A nanobody against a four helix bundle protein from Chloroflexales

The target was a four helix bundle protein from Chloroflexales, with this sequence: MTPFEQQLMERLEDYALRIIAVYNALPDYPASGHQVAQVLGKQLLRSGTSVGANYAEAIRSHSLADKAARQQICIKELEETAYWLRLLVKADLIAALRLESLLAETSELTAIFVASVCKLKNET

The starting nanobody, numbered sequentially along its chain, was: QVQLQESGGGLVQAGGSLRLSCAASGRTFLAYNMGWFRKAPGKEREFVAAIDSIDGSTYYADSVKGRFAFSRDNAKNTVYLQMNSLKPEDTAVYYCVAGKNIERFLLGRVGDGYWGQGTQVTVSS

Predicted starting complex, target first:
């Protein structure tokens, strides 16, 4: 595992922990909106924590094509995570200002994987 | 599981400064709000300061506002409480706490959080 891969894995673990922090801040029983928050929060947890899991599989891959395919999944999970974060704001379950930095990180990580996939496809 | 270890306590003259540190085990503290509570002899445990894990907002008890500053270093898994213009009434055992709900810090209801062992701060007149 290269230093770049090690640093990106750590960044994705930190990202997953920040997603968990958002989930912990959502309304819980018996607060108003807790049922919607539970459903949307579970979707957010799955997509946000899956980014690092798929990247870990990409690191272990033996082919450039499979590395690219796994990182495409990372992009899809990040795009889905951004969707859930925005939906939580639109549903008035968390304030937009609180998510500003996490949405920025989501976008930056997406750009990193887009560039990585592009490079991997040019090398095959 | 979060394990917390405070340091930086000691004896200081009134008007002096101390910096408390709280090192957390692993990166899991990023999922938690971090805070400081203090317990003086004969008094109830009281909220001192907290930092929101999501947006980094800091909160202070009125008794320390303007004198104490709370900061976080995510690379070191450590939070700091800079205590300036110390008064004898600041004498207490200071505890680092990790908890899931920022409002519970402000209400003093974090008994179910992860607590450090505490560090003694003594301010002499």
């Amino acid at each position: 595992m290269t230093p770049f891969e090690q640093q990106l894995m750590e960044r994705l673990e930190d990202y997953a922990l920040r997603i968990i922090a958002v989930y912990n801040a959502l309304p819980d029983y018996p607060a108003s909106g807790h049922q919607v928050a539970q459903v949307l929060g579970k979707q957010l947890l799955r997509s946000g924590t899956s980014v690092g899991a798929n990247y870990a599989e990409a690191i272990r891959s033996h082919s450039l094509a499979d590395k690219a395919a796994r990182q495409q999944i990372c992009i899809k999970e990040l795009e889905e995570t951004a969707y859930w974060l925005r939906l939580l704001v639109k549903a008035d379950l968390i304030a937009a200002l609180r998510l500003e930095s996490l949405l920025a990180e989501t976008s930056e990580l997406t750009a990193i994987f887009v560039a990585s996939v592009c490079k991997l496809k040019n090398e095959t | 599981q979060v394990q917390l270890q405070e340091s930086g306590g000691g004896l200081v003259q009134a008007g002096g400064s101390l910096r408390l540190s709280c090192a957390a085990s692993g990166r899991t503290f990023l999922a938690y709000n971090m805070g400081w509570f203090r317990k003086a002899p004969g008094k109830e445990r009281e909220f001192v300061a907290a930092i929101d894990s999501i947006d980094g907002s800091t909160y202070y008890a009125d008794s320390v506002k303007g004198r104490f500053a709370f900061s976080r270093d995510n690379a070191k898994n450590t939070v700091y409480l800079q205590m300036n213009s110390l008064k004898p009434e600041d004498t207490a055992v200071y505890y680092c706490v990790a908890g899931k709900n920022i409002e519970r810090f402000l209400l003093g209801r974090v008994g179910d959080g992860y607590w450090g062992q505490g560090t003694q701060v003594t301010v002499s007149s």

All structures and effects on binding described here were computed predictions, and none was measured.

The first trial made S53T+N101Q, in CDR2 and CDR3, on a starting design that could not be placed reliably on the target. The pair appeared to improve predicted binding greatly and became the incumbent. T53 now grazed the target's A21, and Q101 lay lightly against its N24, A25 and L26. Such faint contacts hardly explained the gain, and neither substitution could be credited alone.

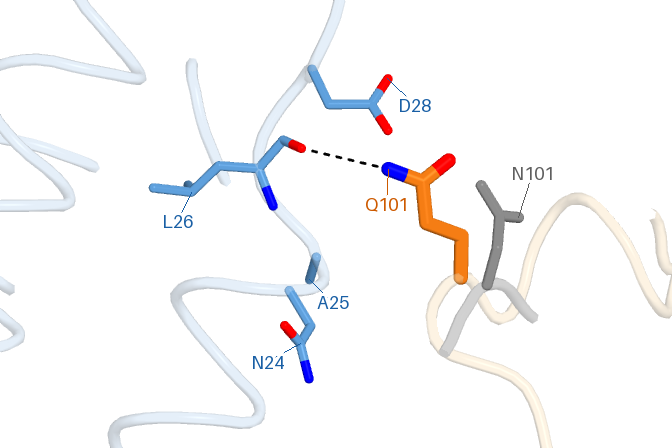
N101Q near target N24, A25, L26 and D28, with the old side chain gray, the new one orange and target residues blue, as in all close-ups. These views use one predicted model apiece and draw its polar contacts as dashes; the description keeps to bonds found in a majority of the models.

Next came A31V+K100R, where A31 in CDR1 had rested on the target's I20 and K100 in CDR3 on its N24. The variant was predicted to be a much worse binder than the incumbent. V31 reached the target's L17 as well as I20, and R100 stayed on N24. Extra bulk at either site may have disturbed the fit.

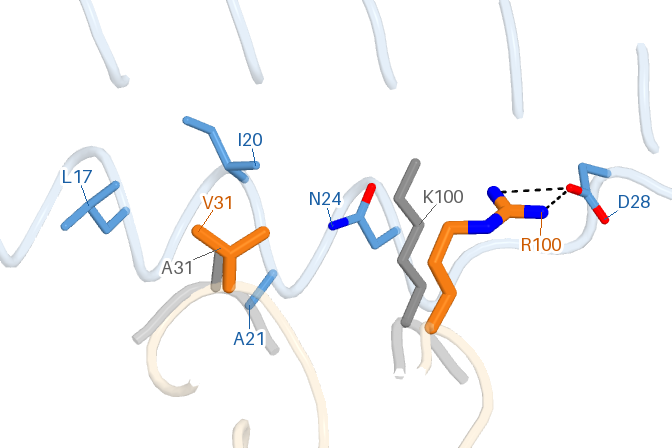
A31V+K100R with target L17, I20, A21, N24 and D28.

T28N+L30Y changed CDR1, where T28 had brushed the target's L17 and L30 had lain against D14 and L17. This binder was expected to bind far less tightly, and no reliable pose remained. Both substitutions brought more polar groups toward a leucine, a plausible mismatch.

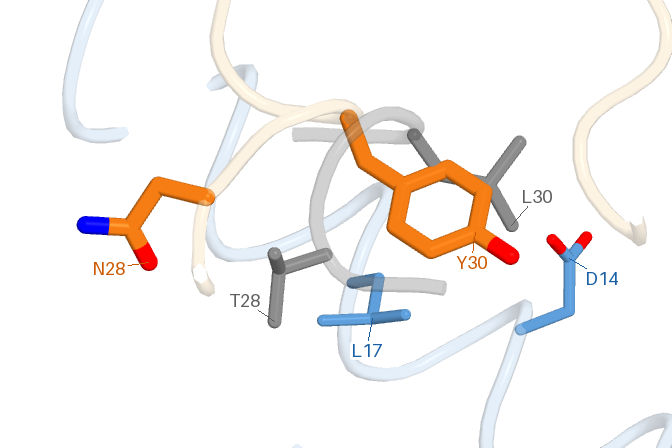
T28N+L30Y with target D14 and L17.

In R27M+R104Y, the CDR1 residue R27 had formed a salt bridge with the target's D14 and leaned on L17, while R104 in CDR3 had no consistent partner. By prediction, the mutant should bind much less avidly than the incumbent. Its placement became uncertain. Methionine cannot pair with a carboxylate, so the missing salt bridge was a likely cause.

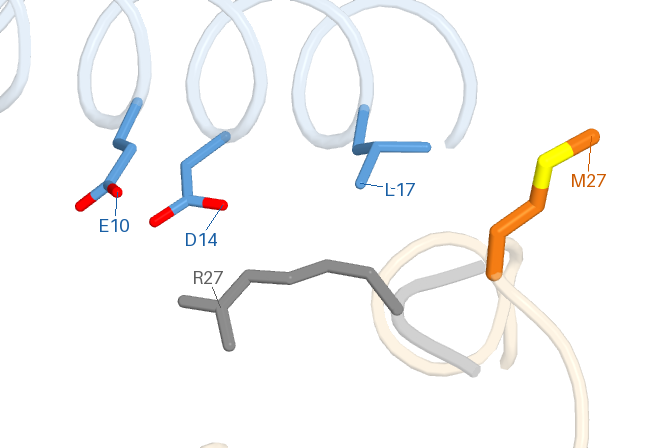
R27M with target E10, D14 and L17.

T28I was then tried alone, at the threonine that skimmed the target's L17. The modeled complex suggested tighter binding, and T28I was carried forward. I28 still touched L17 only lightly, so the contacts gave no clear explanation. Isoleucine keeps threonine's beta branch without the hydroxyl, which may have suited the edge of this hydrophobic patch.

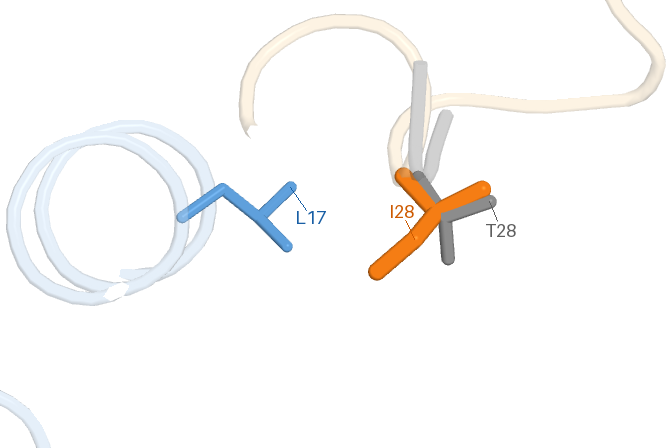
T28I beside target L17.

Q101L replaced a glutamine that, in the incumbent, hydrogen bonded to the backbone of the target's N24 and L26, where a helix runs into a loop. The substitution appeared to impair predicted binding. L101 settled against the target's A25, but a leucine side chain cannot hydrogen bond, and the packing apparently did not make up for that.

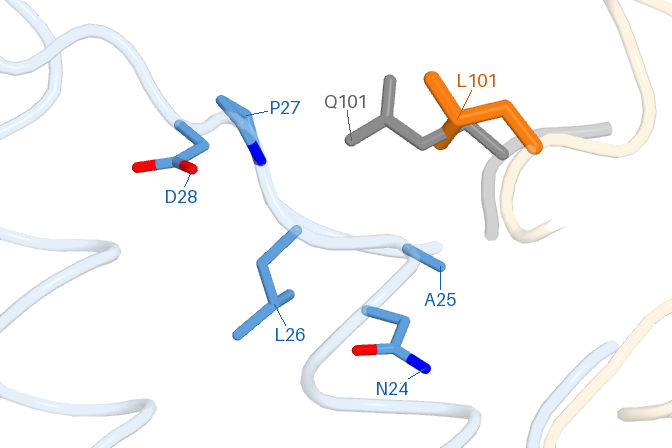
Q101L with target N24, A25, L26, P27 and D28.

R27T+K100S shortened the arginine paired with the target's D14 and the lysine lying on its N24. The variant came out as a far worse binder in the prediction, with no dependable pose. Both new side chains were uncharged and probably too short to reach the old partners, though their effects could not be separated.

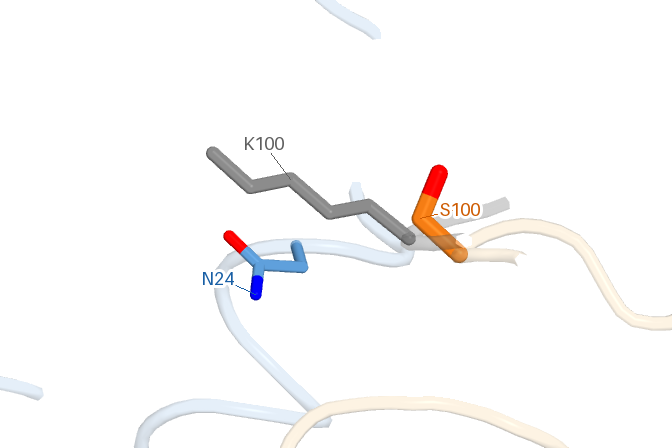
K100S beside target N24.

I28N+A31L returned to CDR1, where I28 grazed the target's L17 and A31 sat on I20. Binding was expected to be much less tight. N28 kept no stable contact, while L31 lay on both L17 and I20. Elsewhere, R27 lost its salt bridge to the target's D14 and Q101 its hydrogen bond to the L26 backbone. A larger residue at 31 may have shifted the whole binder, although N28 could also have contributed.

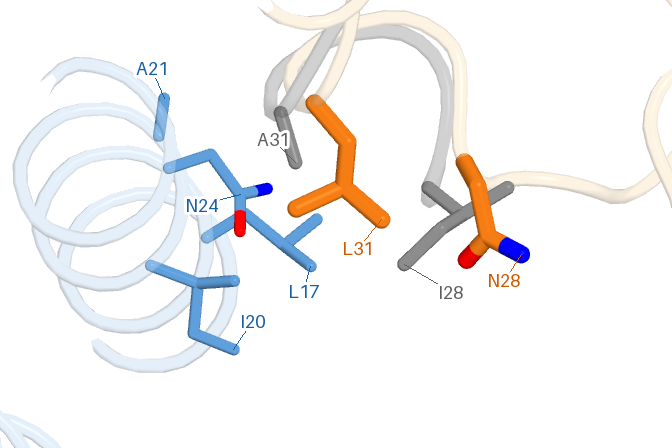
I28N+A31L with target L17, I20, A21 and N24.

I28L+T53N altered two peripheral residues, I28 beside the target's L17 and T53 beside its A21. The mutant was predicted to bind far less avidly than the incumbent. The same light touches persisted, so contacts did not explain the drop. Both substitutions removed a beta branch, which might have mattered for loop shape.

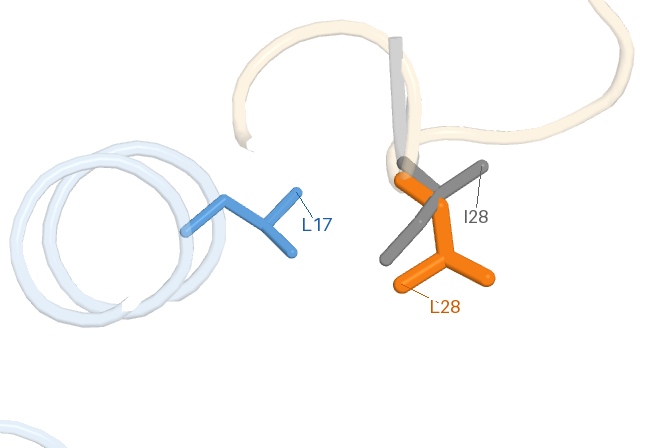
I28L beside target L17.

L30F enlarged the leucine that rested on the target's D14 and L17. The modeled complex pointed to much looser binding. F30 kept L17 but no longer lay against D14. Together with the earlier tyrosine variant, this suggested that a flat aromatic ring fitted this stretch of helix poorly, with or without a hydroxyl.

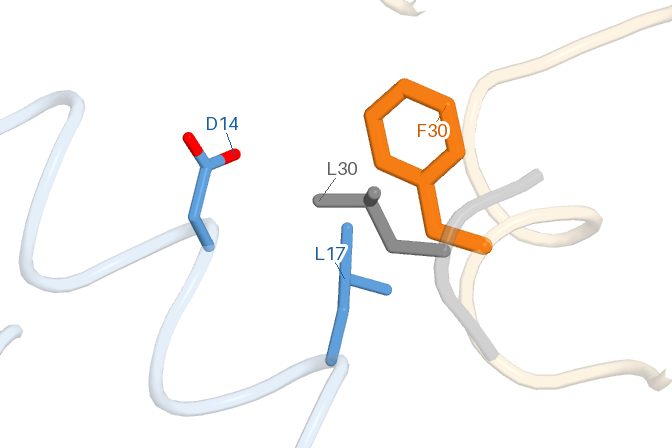
L30F with target D14 and L17.

A31G removed the methyl group that sat on the target's I20. It appeared to impair predicted binding severely, and the binder lost its defined placement. Glycine gives up packing and makes a loop more flexible. Since the valine and leucine variants had also fared badly, albeit with other substitutions, alanine seemed to be the size this site accepted.

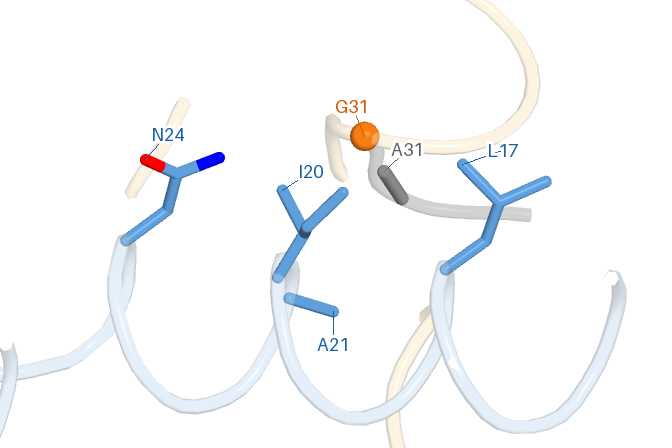
A31G with target L17, I20, A21 and N24.

T53N+D55Y changed CDR2, where T53 brushed the target's A21 and D55 lay against its R98. The variant was computed to be a much worse binder than the incumbent and had no reliable pose. Losing a negative charge beside an arginine could have been costly, but T53N had now appeared in two unfavorable pairs and was also suspect.

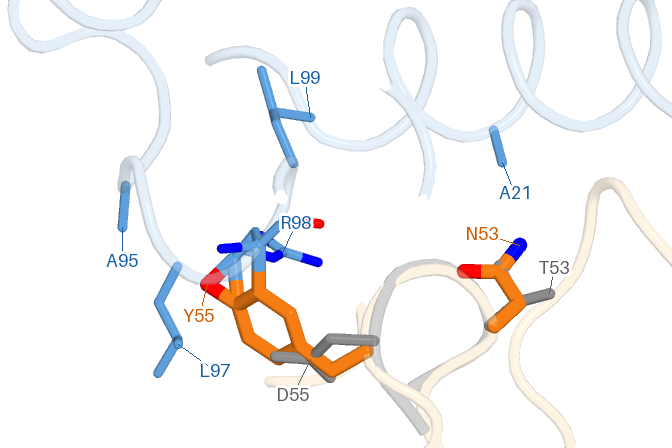
T53N+D55Y with target A21, A95, L97, R98 and L99.

I54L swapped isomers at the CDR2 residue that nestled against the target's A21, V22 and R98. This binder was expected to bind more tightly, and it became the incumbent. L54 had the same partners, so the gain may have come from shape: branching one carbon farther out could fit better between the helical residues.

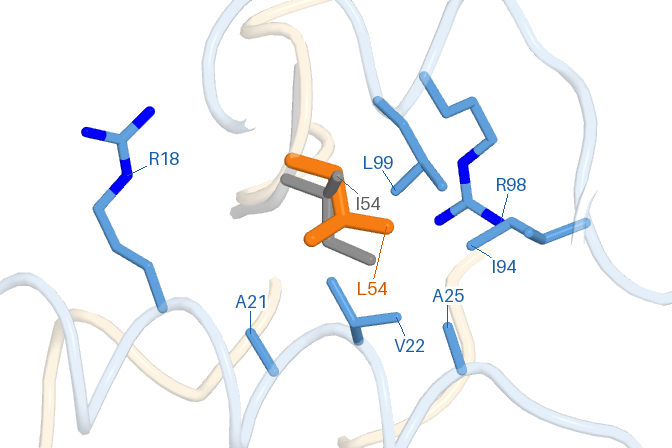
I54L with target R18, A21, V22, A25, I94, R98 and L99.

D52E+K100V changed the CDR2 aspartate that formed a salt bridge with the target's R98, along with the lysine on its N24. By prediction, the mutant should bind far less avidly. E52 kept the salt bridge and V100 still met N24, but D55 came away from R98 and Q101 lost its hydrogen bonds to the target's backbone. Either the longer acid or the branched valine may have pushed its neighbors out of register.

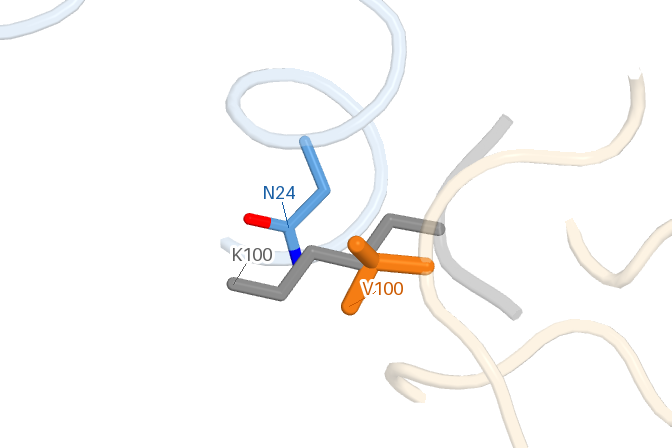
K100V beside target N24.

R104Y was tried alone, on an incumbent in which R104 now formed a salt bridge with the target's D28. The modeled complex suggested essentially unchanged binding, and the incumbent was retained. Y104 hydrogen bonded to D28, and Q101 gained packing on the target's A25, which perhaps offset the lost charge pair. This tolerance pointed to R27M as the likelier problem in R27M+R104Y, though the background had since changed.

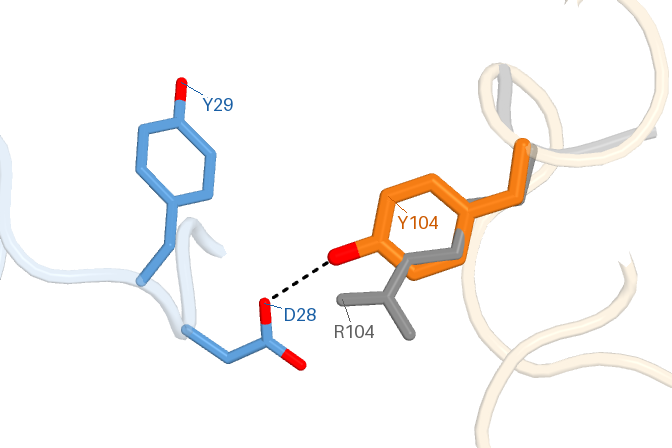
R104Y with target D28 and Y29.

The best design overall carried T28I+S53T+I54L+N101Q. It had a confidently modeled interface and was predicted to bind far better than the start. Its sequence was: QVQLQESGGGLVQAGGSLRLSCAASGRIFLAYNMGWFRKAPGKEREFVAAIDTLDGSTYYADSVKGRFAFSRDNAKNTVYLQMNSLKPEDTAVYYCVAGKQIERFLLGRVGDGYWGQGTQVTVSS

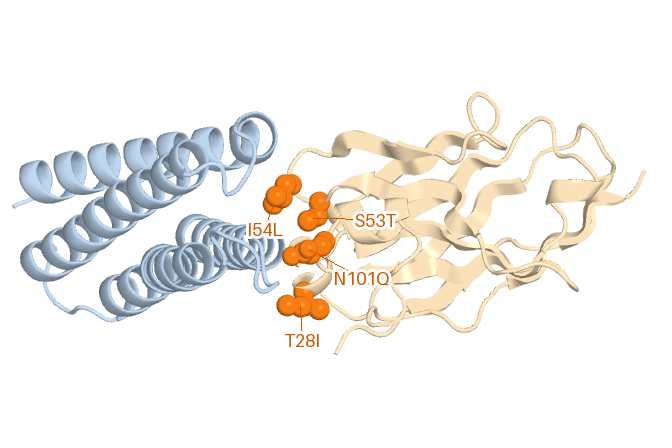
The whole final complex, with the target pale blue, the binder pale orange and side chains that differ from the start as orange spheres.

The predictions favored a binder that lay along the target's helix from D14 to A25, with charge pairs around a closely fitted hydrophobic middle. In CDR1, that meant R27 paired with the target's D14, leucine at 30 on D14 and L17, and isoleucine over threonine at 28. Alanine at 31 sat on the target's I20, with its backbone hydrogen bonded to N24. In CDR2, leucine was preferred at 54 against the target's A21, V22 and R98, with D52 and D55 also engaging R98. In CDR3, K100 lay on the target's N24 and Q101 supplied an amide for the backbone of N24 and L26, while either arginine or tyrosine at 104 served its D28.

Single substitutions argued against phenylalanine at binder position 30, glycine at 31 and leucine at 101. Less certainly, because they came only in pairs, the predictions also disfavored larger residues at 31, asparagine at 28 or 53, leucine at 28, and replacing R27, D52, D55 or K100.